A methionine, flanked on its helix by a lysine, an arginine and a glutamine, lay in the middle of the site targeted by this nanobody design. The mostly helical patch belongs to a Sel1 repeat-containing protein from Brucellaceae, and the sequence used may be just one domain of it.

Target sequence: MVQSQSLLQRDKPATQDRILLELGLKYAIGRDCEIDVVEAHKWLNIAAIRGNQKAARMRNQVAATMSKSELAAALRGARDWMNAH

Starting nanobody: QVQLVETGGGLVQAGGSLRLSCVASGGNFIPLTAGWFRQAPGKERDFVAGIFVADGVTYYQDSVKGRFTISRDNAKNTVYLQMNSLKPEDTAVYYCKALGSNLANPNLWVIVWGRGTLVTVSS

The two are predicted to dock like this:
Amino acid sequence: MVQSQSLLQRDKPATQDRILLELGLKYAIGRDCEIDVVEAHKWLNIAAIRGNQKAARMRNQVAATMSKSELAAALRGARDWMNAH
Amino acid sequence: QVQLVETGGGLVQAGGSLRLSCVASGGNFIPLTAGWFRQAPGKERDFVAGIFVADGVTYYQDSVKGRFTISRDNAKNTVYLQMNSLKPEDTAVYYCKALGSNLANPNLWVIVWGRGTLVTVSS
């Protein structure tokens, strides 16, 4: 269940940035979901591109655990999300 | 083979405190994230607290905010859960879980669970 994603479309930019970091953390820790490094990297990367330096460091750490295909999927997901939002 | 070992569980009166420890051993394990989960009798395993080990960013289940604190000591490869103001409903087996790299290979990661430590809070 991914209830947090529906909130991203309604929130102000600063609140959206905090939610992006929290989504990345959720998937990296496995809170109420299975751990998913592709989703974790995607959301941390979006937060990092928007200026969150802590998210950038976490994204790089998550990336170090990922295969090339996982990383490609995460990068595509982040690009698709940012283009639609 | 990486193993996580929880210690610090036991019997405590309501209002008391316990500190749980989770130590990683058995190889080159560089933790990325760690978390505490708990399972009460007859219930599913629930998230309690989590931490990004390098940066210290934390997240807590609402029912434990202000009472429980997750922390780490990277030099000891240990993650802690300080539990204060304990209530009978905190009674559960507490499990440590970690995501990290088990080698210097940047494309290899593992998820590891501990065996759990029992916390009993009596009224």
């Amino acid at each position: 269940m991914v209830q947090s994603q529906s909130l991203l479309q309604r929130d102000k930019p600063a609140t959206q940035d905090r939610i992006l970091l929290e989504l990345g953390l959720k998937y990296a820790i496995g809170r109420d979901c299975e751990i998913d490094v592709v989703e974790a990297h995607k959301w941390l990367n979006i937060a990092a591109i928007r200026g969150n330096q802590k998210a950038a460091r976490m994204r790089n750490q998550v990336a170090a655990t990922m295969s090339k295909s996982e990383l490609a999927a995460a990068l595509r997901g982040a690009r698709d999300w940012m283009n639609a939002h | 083979q990486v193993q996580l070992v929880e210690t610090g569980g036991g019997l405590v009166q309501a209002g008391g405190s316990l500190r749980l420890s989770c130590v990683a051993s058995g190889g080159n394990f560089i933790p990325l994230t760690a978390g505490w989960f708990r399972q009460a009798p007859g219930k599913e395993r629930d998230f309690v607290a989590g931490i990004f080990v390098a940066d210290g960013v934390t997240y807590y289940q609402d029912s434990v905010k202000g009472r429980f604190t997750i922390s780490r000591d990277n030099a000891k490869n240990t993650v802690y859960l300080q539990m204060n103001s304990l209530k009978p409903e905190d009674t559960a087996v507490y499990y440590c879980k970690a995501l990290g790299s088990n080698l210097a290979n940047p494309n290899l990661w593992v998820i590891v669970w501990g065996r759990g430590t029992l916390v009993t809070v009596s009224s």

Residues are numbered sequentially along each chain, not by an antibody scheme. All structures and binding outcomes here were computed, and none was measured.

At the start, the binder's F52 in CDR2 rested on that methionine, M58, and on the target's L25, A28 and V62. CDR1 touched the target's A28, Q61 and V62, while CDR3 gathered around its I35. In each trial, a script made one or more substitutions in the best design so far, called the reference. Every substitution was in the binder.

Trial 1 made P106R in CDR3, at a proline with no lasting contact with the target. Predicted binding improved, and the variant became the reference. The arginine found no steady partner either, but the binder's W109 shifted from the target's I35 and V37 toward A64, and its framework F37 met the target's G30. Removing a rigid proline may have let the loop settle differently.

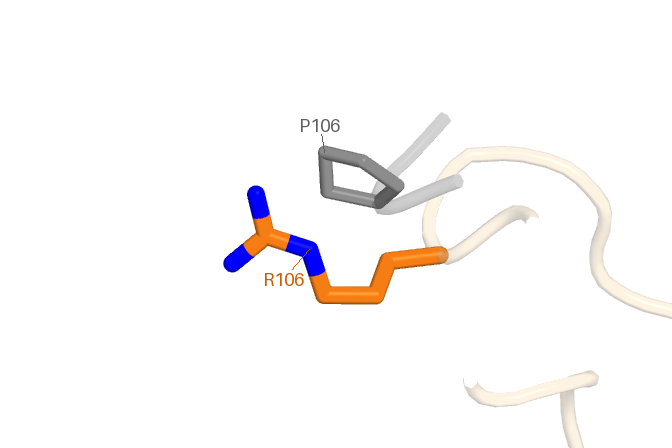
P106R with the old binder laid onto the new pose, the old side chain gray and the new one orange; target residues, blue in other close-ups, are too distant to appear. Each close-up shows one of several predicted models, with close polar atoms joined by dashes; the discussion ignores those that don't recur across predictions.

Trial 2, F52I, replaced the ring lying on the target's L25, A28, M58 and V62. Predicted affinity fell sharply, and the binder could not be placed reliably. Isoleucine is hydrophobic too, but its smaller, branched side chain probably could not cover the same surface.

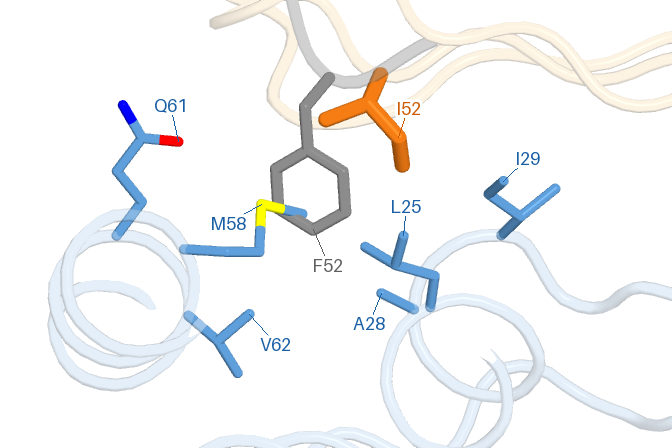
F52I with the target's L25, A28, M58 and V62.

In trial 3, L108V shortened a CDR3 leucine that had no consistent contact with the target. Predicted binding was essentially unchanged, and the reference stayed. The valine also remained clear of the target, so the exchange presumably had little to disturb.

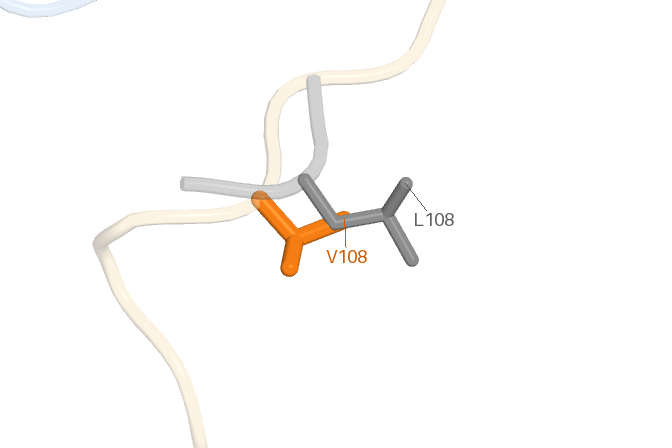
L108V, with no target residue near enough to draw.

Trial 4 tested D55E in CDR2, where the aspartate formed a salt bridge with the target's R57 and a hydrogen bond with Q61. The modelled interaction got much stronger, making this the reference. Glutamate kept both links and also lay against the target's K54, R57 and M58, while the binder's F52 gained contact with Q61. The charge was the same, so the likely advantage was reach: an extra methylene let the side chain rest along the helix while still pairing with the arginine.

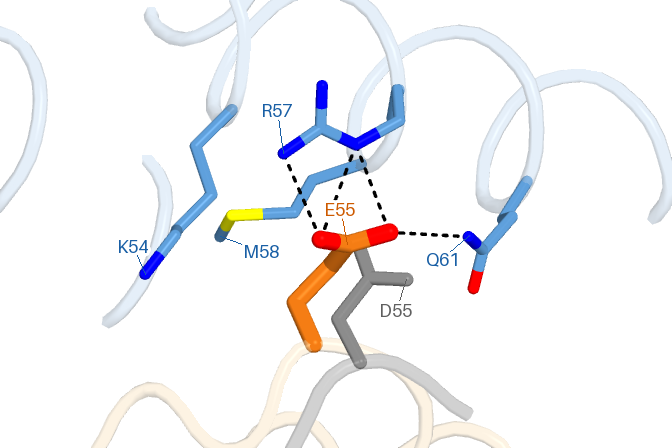
D55E beside the target's K54, R57, M58 and Q61.

Trial 5 combined F52M/E55D/Y59E. The binder's F52 covered the hydrophobic patch, E55 lay along the target's R57 helix, and Y59 touched the target's E22 and R31. The variant was predicted to bind worse. M52 held only the target's L25 and M58, and D55 kept only the hydrogen bond to Q61, although E59 touched L25 and formed a salt bridge with R31. The losses at 52 and 55 plausibly outweighed that new pair, but the effects could not be separated.

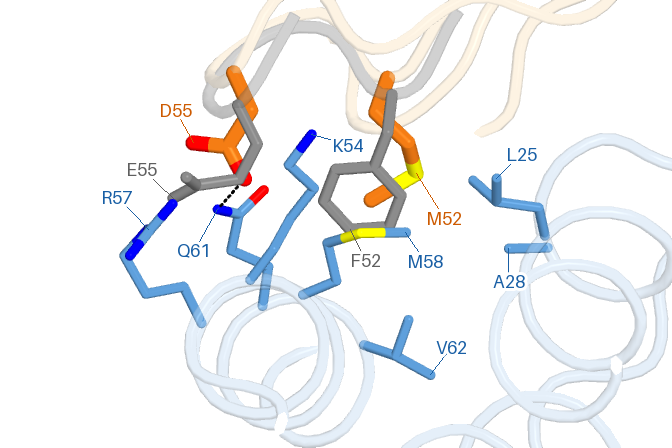
F52M and E55D with target residues including L25, R57, M58 and Q61.

Trial 6 introduced I111P at a CDR3 isoleucine that leaned on the target's I35. Predicted binding was far weaker. Proline still touched I35, but the binder's W109 lost its hydrogen bond to the target's A64 backbone, and its E55 let go of the target's K54 and Q61. Proline restricts the backbone and lacks an amide hydrogen, so it may have distorted CDR3 and shifted the binder.

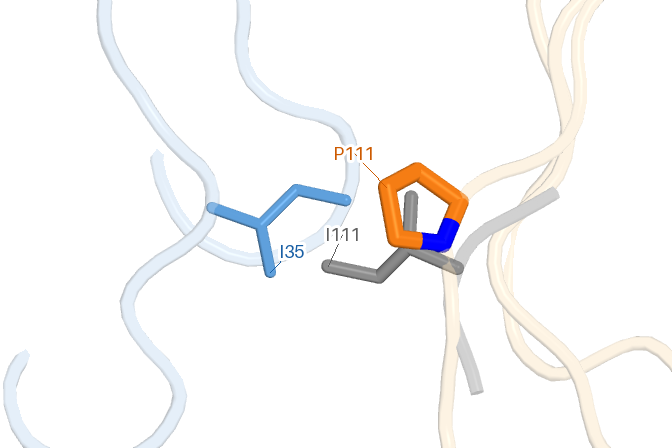
I111P next to the target's I35.

Trial 7, Y59F, removed the hydroxyl from the tyrosine touching the target's E22 and R31. Predicted affinity held about level, and the substitution was not kept. The phenylalanine stayed on R31 and traded E22 for the target's L25 and I29, while the binder's E55 and V57 lost contact with the target's K54. The hydroxyl apparently offered little net benefit.

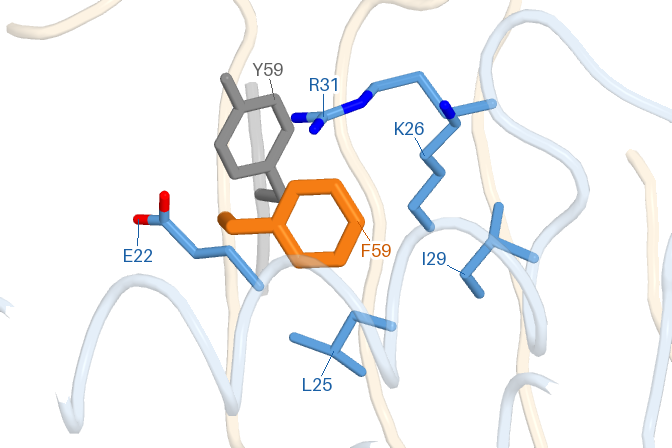
Y59F among the target's E22, L25, I29 and R31.

Trial 8 made L32N/V57Y/I111W, one substitution in each CDR. On the target, L32 had touched Q61 and V62, V57 had touched L25, K54 and M58, and I111 had touched I35. Predicted binding was greatly reduced, with no dependable pose to inspect. The larger aromatic side chains may have crowded the interface, but no single substitution could be blamed.

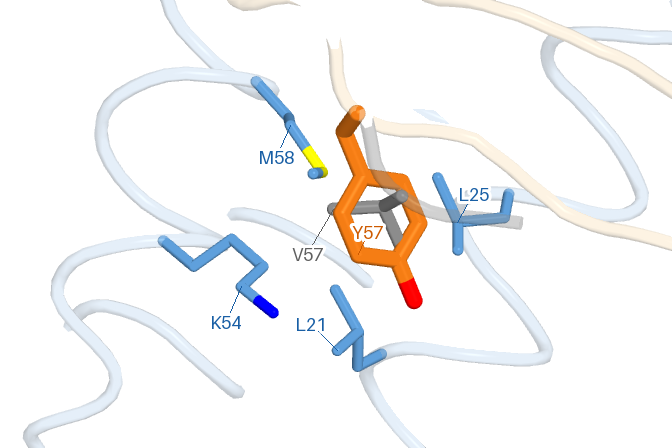
V57Y with the target's L21, L25, K54 and M58.

In trial 9, E55S replaced the glutamate that paired with the target's R57 and also met K54, M58 and Q61. The modelled interaction got much weaker. Serine made no stable contact, and the binder's W109 also came away from the target's A64. Together with the aspartate comparison, this suggested that the position needed length, probably along with a negative charge.

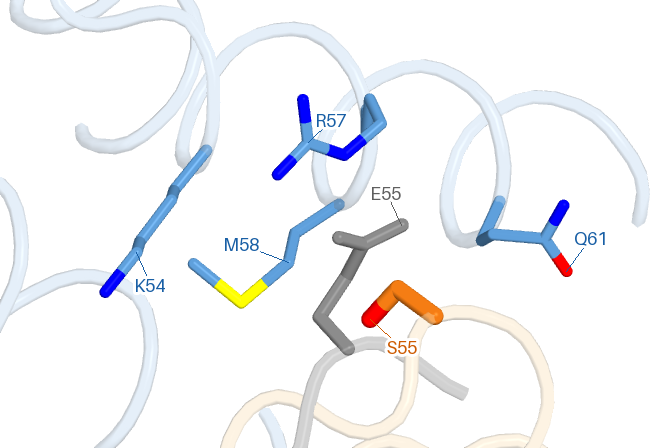
E55S with the target's K54, R57, M58 and Q61.

Trial 10 took L32N alone, changing the CDR1 leucine that lay on the target's Q61 and V62. Predicted affinity fell. The asparagine formed hydrogen bonds with Q61 and touched the target's T65, but it left V62, and the binder's neighboring T33 lost its packing against the target's A28 and I29. New hydrogen bonds need not repay lost packing, since polar groups must shed water to form them. The drop was smaller than in trial 8, implying that the other substitutions there had added to the damage.

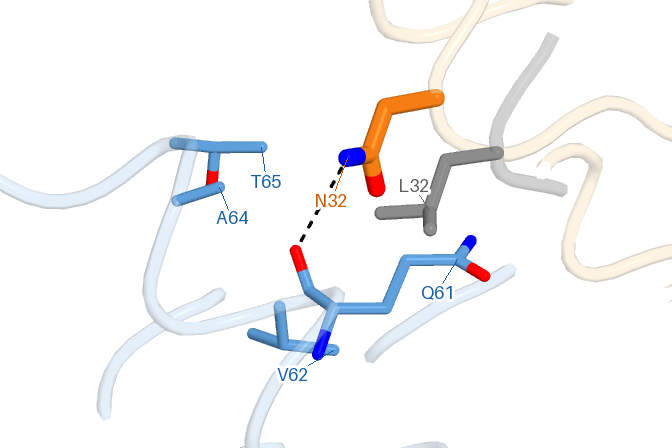
L32N near the target's Q61, V62, A64 and T65.

Trial 11 tested W109R in CDR3. The tryptophan had rested on the target's A64 and T65, with a hydrogen bond to the A64 backbone. This design was predicted to bind better and became the reference. Arginine reached the target's V37, hydrogen-bonded to the T65 backbone and formed a salt bridge with E70. The binder's L99 and L108 also gained contact with the target's A28 and T65, respectively. A long side chain with a polar tip seemed to suit this partly greasy, partly polar corner.

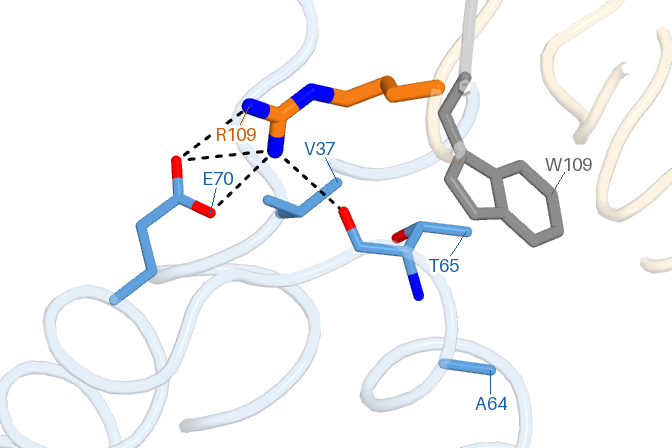
W109R with the target's V37, A64, T65 and E70.

Trial 12, K97R, changed a CDR3 lysine that hydrogen-bonded to the target's I29 backbone and lay against I35. Predicted binding was reduced. Arginine preserved both interactions, but the contacts just gained by the binder's L99 and L108 disappeared. Its bulkier tip may have nudged the rest of the loop out of place.

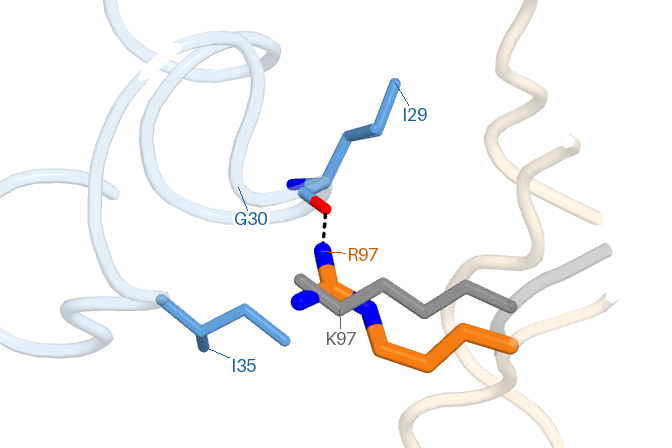
K97R beside the target's I29, G30 and I35.

Trial 13 combined F52L/L108I/R109W. In the reference, F52 touched the target's M58, Q61 and V62, L108 touched its T65, and R109 engaged its V37, T65 and E70. Predicted affinity dropped steeply, and the model gave no trustworthy arrangement of the complex. Losing the ring at 52 echoed trial 2, and R109W undid an earlier gain, but their shares remained unknown.

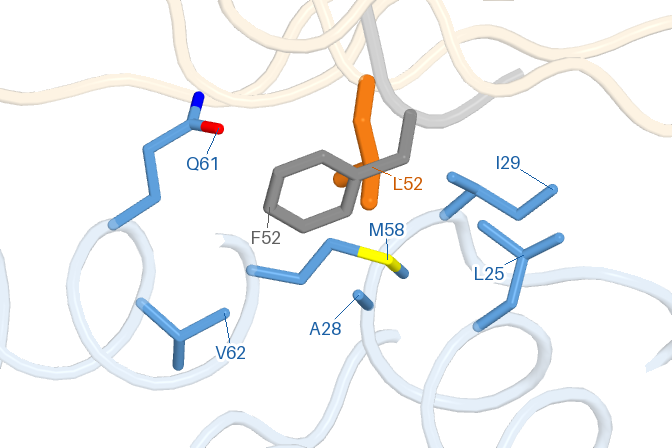
F52L with target residues including M58, Q61 and V62.

Trial 14 made A54Q/A104Y/L108S. The binder's A54 only grazed the target's Q61, A104 had no regular partner, and L108 rested on the target's T65. The modelled interaction stayed about as strong, so the reference was retained. Q54 settled against Q61, Y104 stayed off the target, and S108 merely brushed A64 and T65. Small gains and losses may have cancelled, or none may have mattered much.

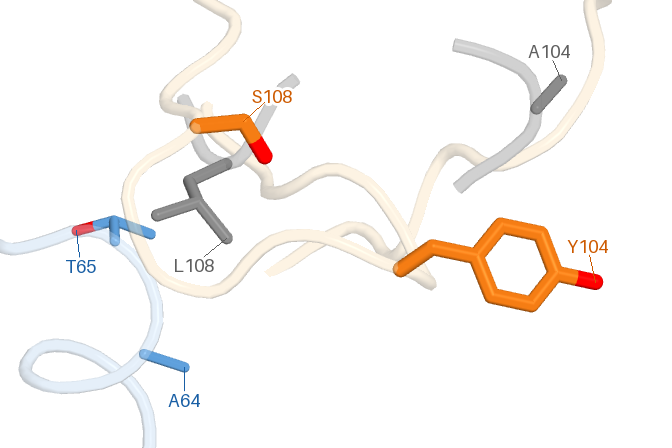
L108S and A104Y with the target's A64 and T65.

Trial 15 brought together T33A/A34V/L108S. In CDR1, T33 hydrogen-bonded to the target's A28 backbone and sat against A28 and I29, while A34 just skimmed I29. L108 still lay on the target's T65. Predicted binding was stronger, and all three substitutions passed into the reference. The new residues touched the target only lightly, but the binder's F52 now reached the target's A28 and L44, and V57 reached its L21. Some contacts went, including E55's hydrogen bond to the target's Q61. A smaller residue at 33 may have let CDR2 sit deeper on the hydrophobic patch, though none of the three was tested alone.

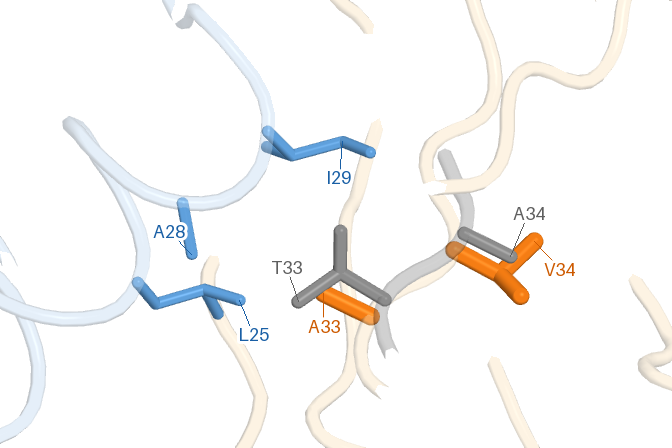
T33A and A34V near the target's L25, A28 and I29.

In trial 16, L103R replaced a CDR3 leucine with no persistent target contact. Predicted binding was about the same, and the leucine was kept. The arginine engaged nothing on the target and no other contacts changed, as might be expected outside the interface.

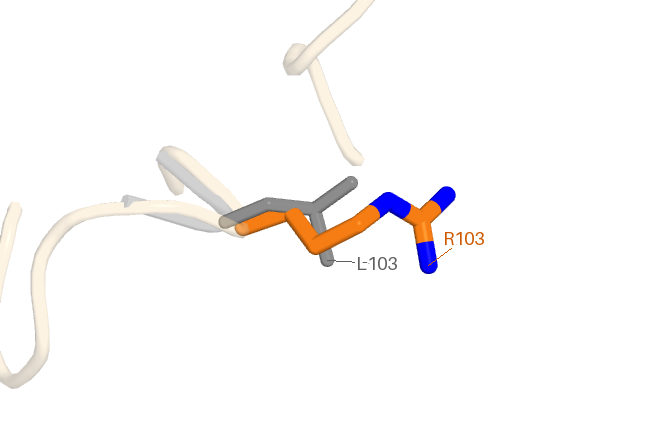
L103R, with no target residue close enough to show.

Trial 17 tested R109Y, at the arginine that lay on the target's V37 and T65, bonded to the T65 backbone and paired with E70. Predicted affinity was effectively unchanged, and the reference stood. Tyrosine kept the packing on V37 and T65 without either polar link, while the binder's S108 gained a backbone hydrogen bond to T65. The salt bridge therefore looked replaceable, and the fit against V37 and T65 may have mattered more than charge.

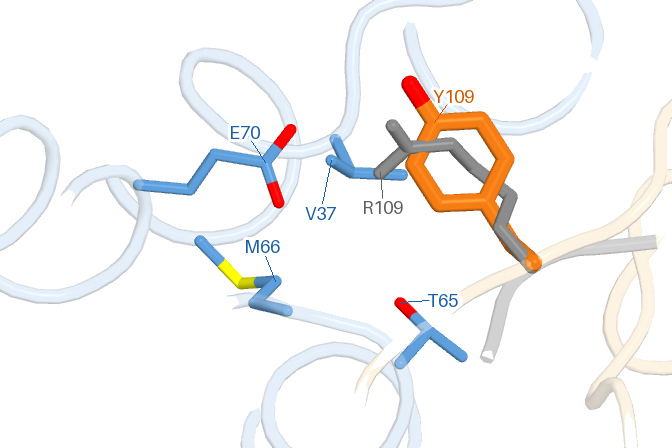
R109Y with the target's V37, T65, M66 and E70.

The best design overall came from trial 15. It carried T33A/A34V/D55E/P106R/L108S/W109R, had a confidently modelled interface, and was predicted to bind far better than the starting nanobody.

Final sequence: QVQLVETGGGLVQAGGSLRLSCVASGGNFIPLAVGWFRQAPGKERDFVAGIFVAEGVTYYQDSVKGRFTISRDNAKNTVYLQMNSLKPEDTAVYYCKALGSNLANRNSRVIVWGRGTLVTVSS

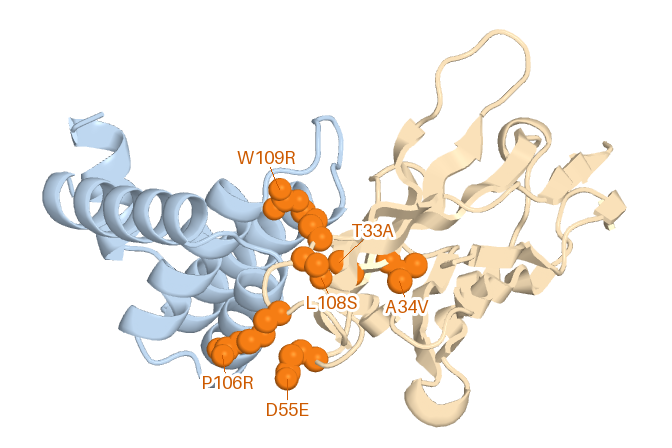
The final complex, with the target pale blue, the binder pale orange and the side chains that differ from the start as orange spheres.

For this target, the predictions favored a binder anchored through CDR2. That meant phenylalanine at 52, covering the target's L25, A28, L44, M58 and V62, and glutamate at 55, long enough to lie along the helix while pairing with the target's R57. Around that core, they favored leucine at 32 against the target's Q61, lysine at 97 on its I29 backbone, and isoleucine at 111 on its I35. Either arginine or tyrosine at 109 could span the target's V37 and T65, and either tyrosine or phenylalanine at 59 could rest on its R31. Arginine in place of proline at 106 and the grouped T33A/A34V/L108S also helped, apparently indirectly.

The predictions disfavored every variant lacking the ring at 52, as well as shorter side chains at 55, asparagine at 32, arginine at 97 and proline at 111. Extra hydrogen bonds or salt bridges did not reliably raise predicted affinity when packing was lost to make them.